# Substitutions in a minibinder against a replication protein A domain

The target was the replication protein A 70 kDa DNA-binding subunit B/D first OB fold domain-containing protein from Poaceae.

Target sequence: MTYKKIRQLTTFGQSWNIKVRVIRIWESINFATDELMSLDMILMDEQGDTIRATIWKNLIDSYKPKIIEGSIYALSNFKVQEDARYHPVKNIFKVVFVYNTNVQALDADLVNFKKYYFEFASRDTLLERKNIDKQC

Starting binder sequence: QSFYERLLYNFEIYDSFYNAVSDYKQSGGSEATKKKLIKKFAKYFKLDPKEVKKLFEEFLKKQ

Predicted structure:
Amino acid sequence: MTYKKIRQLTTFGQSWNIKVRVIRIWESINFATDELMSLDMILMDEQGDTIRATIWKNLIDSYKPKIIEGSIYALSNFKVQEDARYHPVKNIFKVVFVYNTNVQALDADLVNFKKYYFEFASRDTLLERKNIDKQC
Amino acid sequence: QSFYERLLYNFEIYDSFYNAVSDYKQSGGSEATKKKLIKKFAKYFKLDPKEVKKLFEEFLKKQ
Repeated sequence: MTYKKIRQLTTFGQSWNIKVRVIRIWESINFATDELMSLDMILMDEQGDTIRATIWKNLIDSYKPKIIEGSIYALSNFKVQEDARYHPVKNIFKVVFVYNTNVQALDADLVNFKKYYFEFASRDTLLERKNIDKQC
Repeated sequence: QSFYERLLYNFEIYDSFYNAVSDYKQSGGSEATKKKLIKKFAKYFKLDPKEVKKLFEEFLKKQ
């Protein structure tokens, strides 16, 4: 029942359990084929660290009804992979849902979460690697 | 909100645009493919295709 921090996640670690707010959620489309590929999220923990999470197409129907943008969850039984895209957040890892990923809603009143932070990209940074910047 | 600001504050639009440009480059990209992707992207997100084209071309020059 011990939660790990996002900064502790690695690709070779053990069973993970994290407490996170879903600060954004969206559907990823391949525009060349019009195919729905995945449901993607940005997760933020109580420390303010962020990580991308991906639910591949075959699992979307199982998880989409359970997840509400802005809500807080305990997530477990997921994979941690290197994120080759490194966008939209500055984290070299991402969370990938698997068939038995557990999503448990948590009461926002019982957790200590910062309101929220995210990186603001300038026009120029759309063409470069992102910088992580706390919104003060 | 301006076109650029909508892109910056919407993770979906930002991520989708970045991926579309990257996929185009990796494909060896034709002008026909670029025009098709710009049109589809602009239609899906209800954006001005002229603004999408300008930003697409800026991304290509910097990469």

Every structure and effect on binding described here was computed rather than measured, and is at best a plausible estimate.

1. Y18->L/K40->V in the starting binder was predicted to be harmful. Binder Y18 had rested against target H87, while K40 had formed a salt bridge with target D34 and hydrogen bonds to the backbone of target F31 and A32. The mutant could not be placed reliably. Valine cannot make those polar contacts, a possible cause, and the starting design remained the running best.

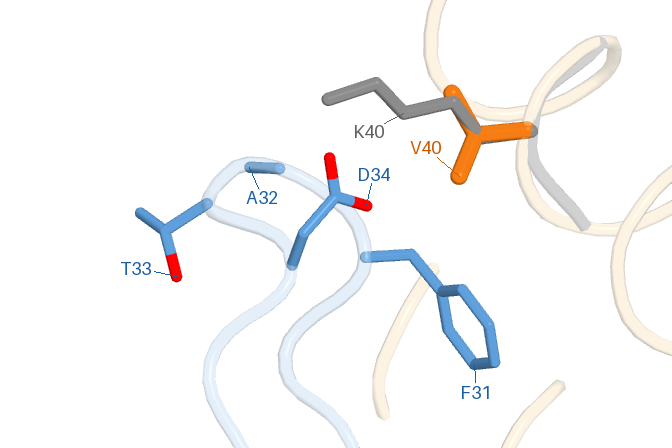
Binder K40->V laid onto the earlier pose, with the old side chain gray, the new one orange, and target F31, A32, T33 and D34 blue. Dashes in these pictures mark polar contacts in a single prediction; the text follows the consensus of the predictions, so the two can differ.

2. Computed binding went down with E12->Y/Y14->V/N19->E/L55->V. In that order, the original binder residues had touched target W26, H87 and P88, R85, and L126. No trustworthy arrangement emerged for the mutant, so the loss could not be traced to any one substitution.

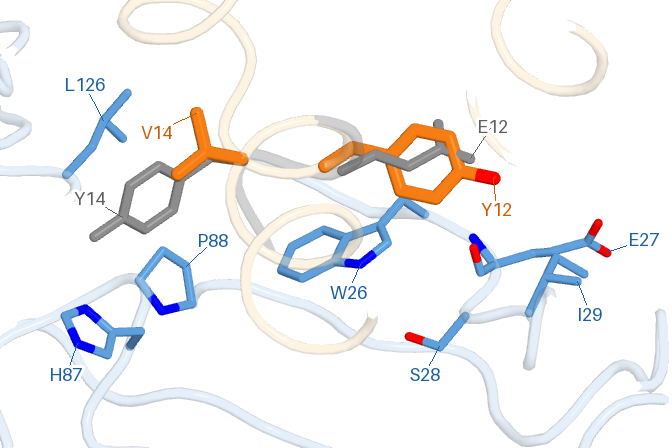
Binder E12->Y/Y14->V overlaid on the earlier pose, near target W26, H87 and P88.

3. Y4->H/Y18->N left predicted affinity about the same. Binder Y4 had grazed target L126 and Y18 had leaned on target H87, but neither replacement held a steady contact. The binder shifted, and its D15 lost a salt bridge with target R85. Neither tyrosine seemed essential, and the running best was retained.

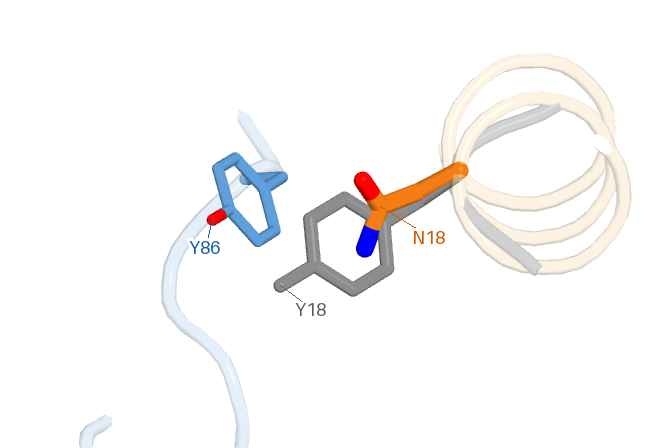
Binder Y18->N near target Y86, with the old binder laid onto the new pose.

4. Y4->W was predicted to be harmless, but offered no gain and was not kept. Tryptophan lost the tyrosine's light touch on target L126 and found no lasting partner. Binder D15 again lost its salt bridge with target R85, but also moved away from the like charge of target D40, which may have compensated.

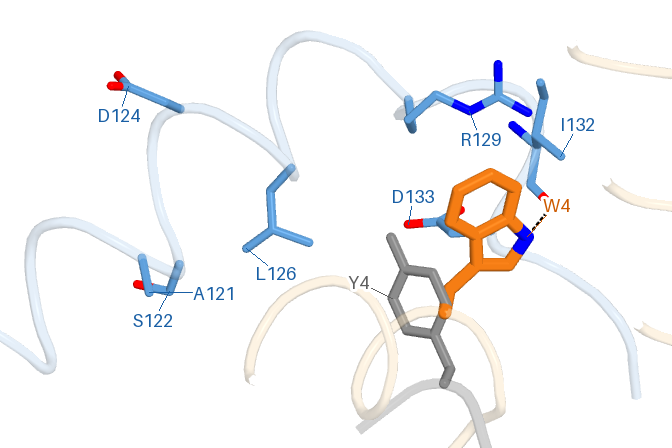
Binder Y4->W with target S122, L126 and R129.

5. D15->E/S16->A/F59->W/K62->N was computed to be unfavorable, and no dependable complex was obtained. Binder D15 had lain against target W26 and paired with target R52 and R85, while S16 had touched target F31. Binder F59 and K62 had lacked steady contacts, so suspicion fell on the first two substitutions, though neither was isolated.

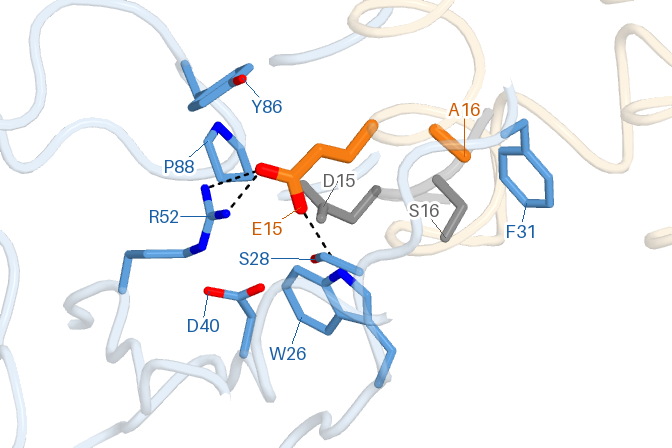
Binder D15->E/S16->A among target W26, F31, D40 and R52.

6. Predicted affinity rose with S16->N. This residue in the binder's second helix kept its contact with target F31 and added hydrogen bonds to the backbone of target E27 and I29. Asparagine's amide reaches farther than serine's hydroxyl and can both donate and accept, which probably suited the exposed strand. The binder also shifted, its D15 gaining a hydrogen bond to target W26. This became the running best.

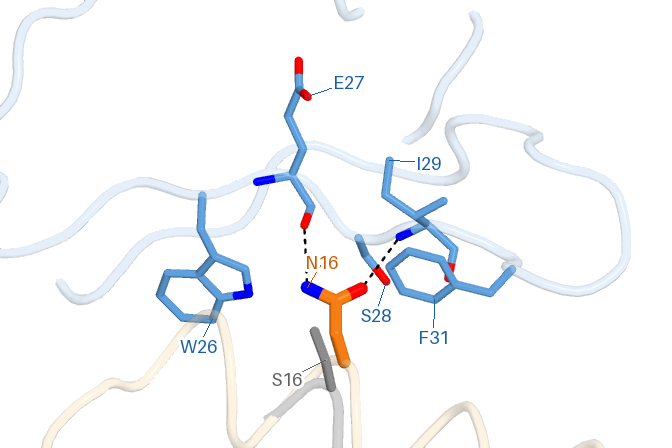
Binder S16->N beside target E27, I29 and F31.

7. N16->F/K40->Q was predicted to be very harmful, leaving the binder's placement uncertain. Phenylalanine could not reproduce the hydrogen bonds from binder N16 to the target strand, and glutamine lacked the charge that had paired binder K40 with target D34. Either loss could have contributed.

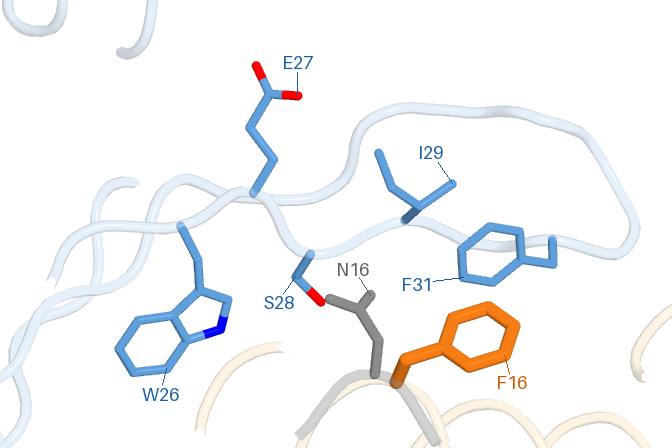
Binder N16->F superimposed on the earlier pose, beside target E27, I29 and F31.

8. With E12->G/A20->L/S22->D/L37->F, computed binding went up. Two previously idle binder positions joined the interface: L20 settled against target F31, and D22 formed a salt bridge with target R85. Binder F37 kept leucine's contacts with target F31 and A32, while G12 only brushed target W26, where glutamate had packed. As the pose shifted, target F31 gained binder N19 as a neighbor and lost packing from K40, Y44 and F45. The new nonpolar contact and charge pair may both have helped, and all four substitutions were carried forward.

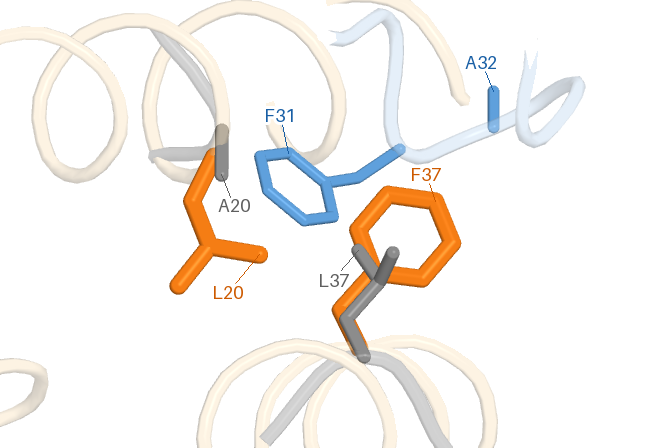
Binder A20->L/L37->F with target F31 and A32.

9. D23->I made little difference to computed binding and was not adopted. Isoleucine still lay against target N30 but gave up aspartate's hydrogen bond to the backbone of target F31. Binder N19 also lost bonds to the target strand, while binder K40, Y44 and F45 returned to target F31. Packing may have offset the lost polar contacts.

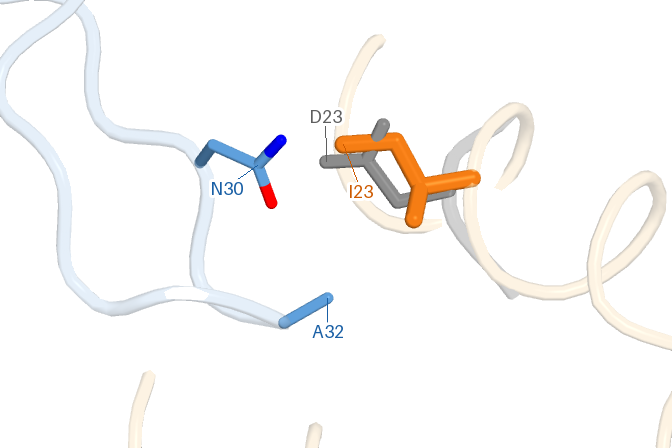
Binder D23->I near target N30 and A32, with the old binder laid onto the new pose.

10. Predicted affinity fell sharply for E5->Y/N16->A/Y18->H/K62->N, which had no convincing bound position. Binder E5 and K62 had made no steady contact, and Y18 had only skimmed target R85. Removing the bonds from binder N16 to the backbone of target E27 and I29 was therefore the likeliest cause.

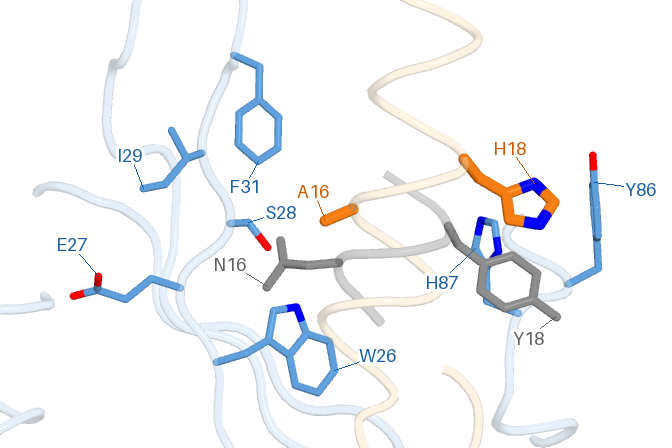
Binder N16->A/Y18->H with target E27, I29, F31 and H87.

11. F11->P/Y44->R was computed to be strongly favorable and became the running best. Binder P11 occupied phenylalanine's site against target R24, W26, I42, P88 and F120, though it no longer reached F118. Binder R44 stayed on target I29, exchanging tyrosine's hydrogen bond to target E27 for contact with F31. Binder L8 gained a backbone-to-backbone hydrogen bond with target F120, and binder Y14 met target A121. Compact, rigid proline may have allowed a closer fit, but its share of the gain was not isolated.

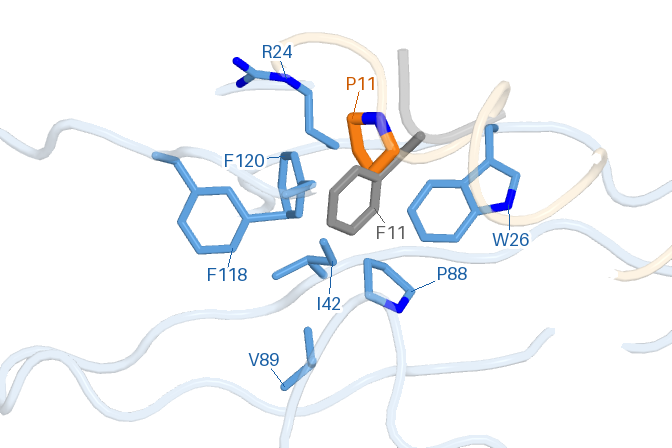
Binder F11->P among target R24, W26, I42, P88 and F120.

12. Y18->I/L20->Y was predicted to be harmful. Binder I18 picked up target H87 in place of tyrosine's faint contacts, but Y20 scarcely reached target F31, on which leucine had rested. Binder D15 also lost hydrogen bonds to target W26 and R85, and binder L8 its bond to target F120. A poorer fit along the second helix may have outweighed the new contact.

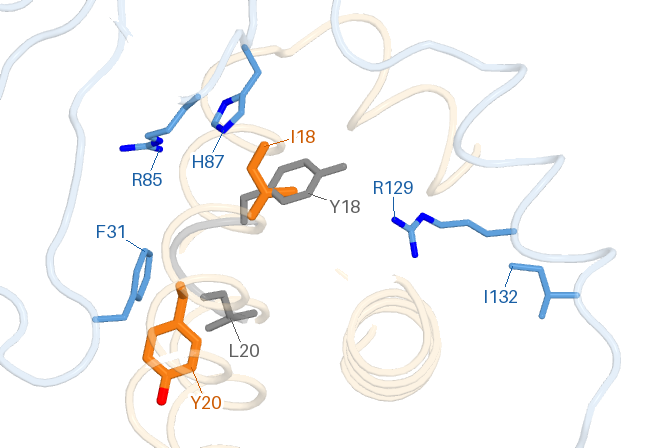
Binder Y18->I/L20->Y with target F31, R85 and H87.

13. Computed binding went down for Y9->F/N19->R. Binder N19 had hydrogen-bonded to target S28, R85 and the backbone of I29. Arginine lost those bonds and put a positive charge beside target R85, a plausible source of repulsion. Binder position 9, formerly in marginal contact, gained a backbone hydrogen bond to target R24, but this did not rescue the mutant.

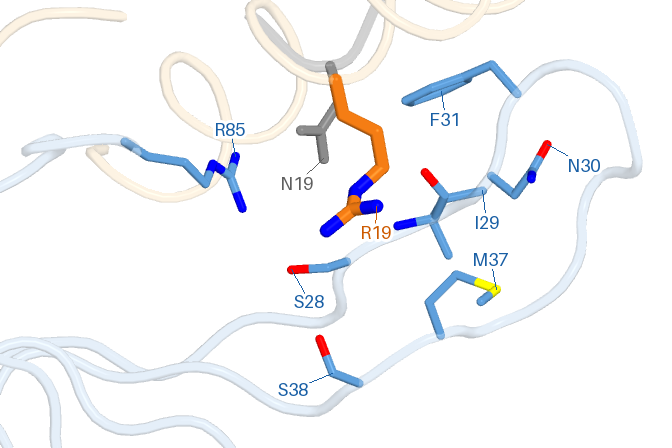
Binder N19->R near target S28, I29, F31 and R85.

14. K62->A was computed to be neutral, so the running best stood. The lysine, in the binder's fourth helix, had only glanced off target K130 and D133, and alanine made no steady contact. The bond from binder L8 to target F120 disappeared too, as did the contact of binder Y14 with target A121, suggesting that neither was crucial.

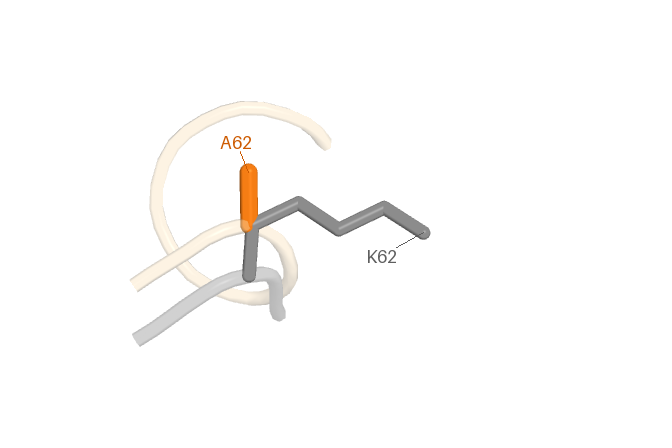
Binder K62->A, with the old binder laid onto the new pose and no target residue near enough to draw.

15. Predicted affinity fell with P11->R. Arginine still met target R24, I42, P88 and F120 but lost W26, and binder L8 again lost its backbone bond. This single substitution showed that proline was preferred, perhaps because a long, charged side chain suited this largely nonpolar patch beside target R24 poorly.

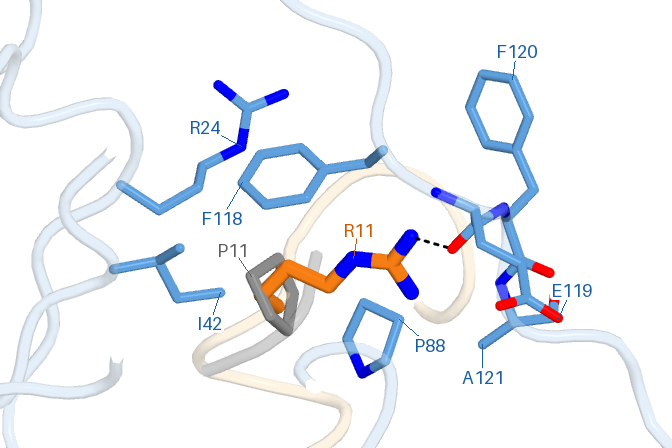
Binder P11->R among target R24, I42, P88 and F120.

16. Y9->H/L20->F was computed to be unfavorable. Binder H9 remained marginal near target R24, and F20 contacted target F31 as leucine had, so the direct contacts explained little. Elsewhere, binder D15 and N19 lost hydrogen bonds to target R85 and S28, respectively, although binder Y14 gained one to target H87.

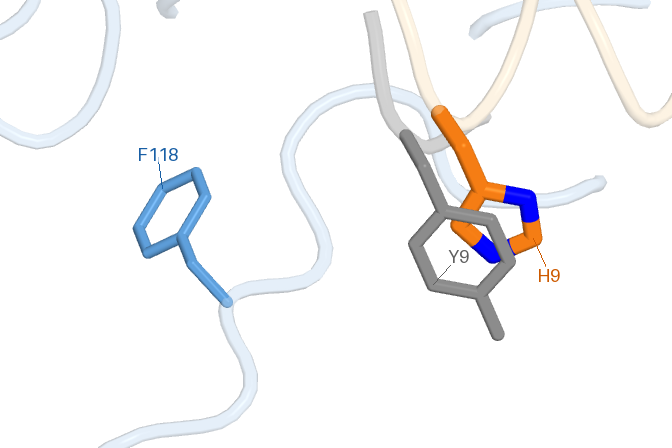
Binder Y9->H beside target F118.

17. Y18->E/K40->R was predicted to be helpful, and both were carried forward. Where tyrosine had hardly reached target R85, binder E18 lay against it in a salt bridge. Binder R40 kept lysine's hydrogen bond to the backbone of target F31 and added one to A32, while the salt bridge with target D34 passed to binder R44. Better charge pairing at either target loop could explain the gain.

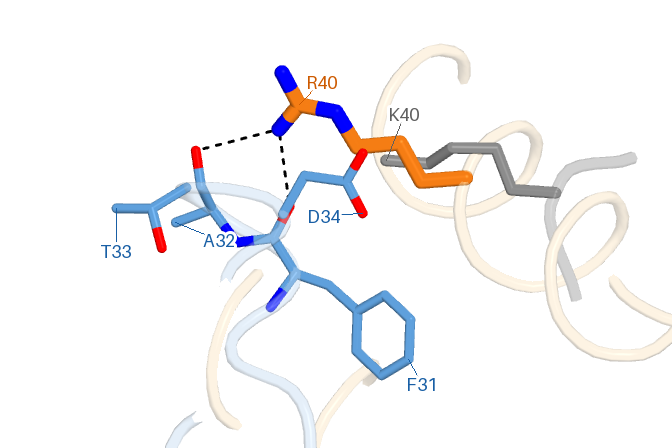
Binder K40->R alongside target F31, A32, T33 and D34.

18. With Y4->I/L8->I/G12->L/N19->Y, computed binding went down steeply, and no reliable complex emerged. Binder Y4 and L8 had both rested on target L126, and G12 had brushed target W26. Tyrosine may have broken the hydrogen bonds of binder N19 to target S28, I29 and R85, or leucine may have crowded target W26; the effects could not be separated.

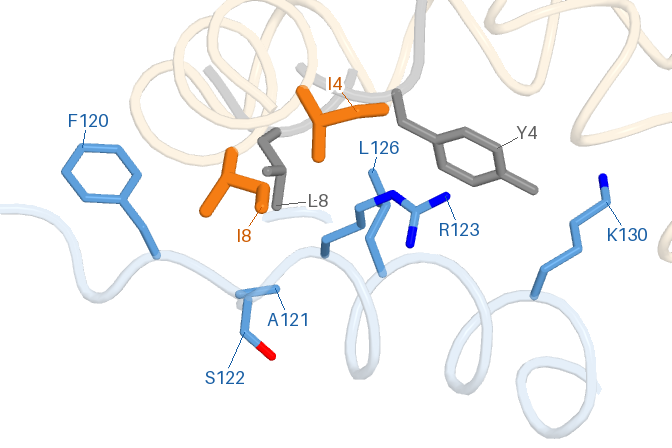
Binder Y4->I/L8->I near target S122, R123 and L126.

19. Y4->R/N16->A was computed to be highly unfavorable. Binder R4 only grazed target L126, where tyrosine had packed, and A16 kept target F31 but lost the bonds to the backbone of target E27 and I29. Because binder position 4 had tolerated histidine and tryptophan earlier, the missing asparagine was the more probable cause.

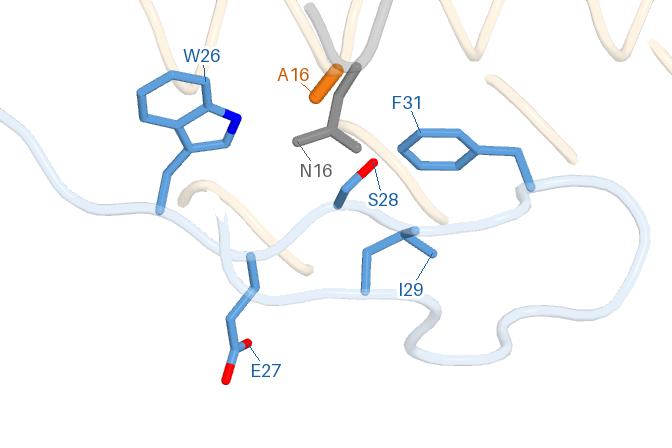
Binder N16->A beside target E27, I29 and F31.

The best design overall was mutant 17, with predicted binding far above that of the start and a confidently modelled interface. It carried F11->P/E12->G/S16->N/Y18->E/A20->L/S22->D/L37->F/K40->R/Y44->R.

Final binder sequence: QSFYERLLYNPGIYDNFENLVDDYKQSGGSEATKKKFIKRFAKRFKLDPKEVKKLFEEFLKKQ

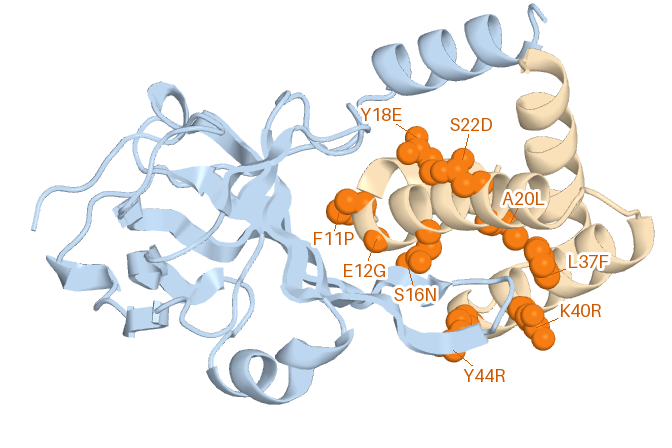
The whole final complex, with the target pale blue, the binder pale orange and side chains that differ from the start as orange spheres.

The predictions favored a binder whose second helix offered amides to the target strand from E27 to I29. Binder N16 had the clearest support, having helped on its own, and N19 linked the same strand to target R85. Acidic residues at binder positions 15, 18 and 22 surrounded that arginine, with D15 also reaching target R52. At binder position 11, proline suited the patch formed by target W26, I42, P88 and F120.

Around target F31, the favored design used nonpolar L20, F37 and F41, while its R40 and R44 engaged the target loop's backbone and D34. Most of these preferences came from combined substitutions and so remained tentative. Binder positions 4, 23 and 62 tolerated the single changes tried.

The predictions argued against arginine at binder position 11. Less directly, since other substitutions came along, they also disfavored replacing binder N16 or N19, aromatic rings at position 20, bulky nonpolar or aromatic side chains at position 12, and removing the positive charge at position 40.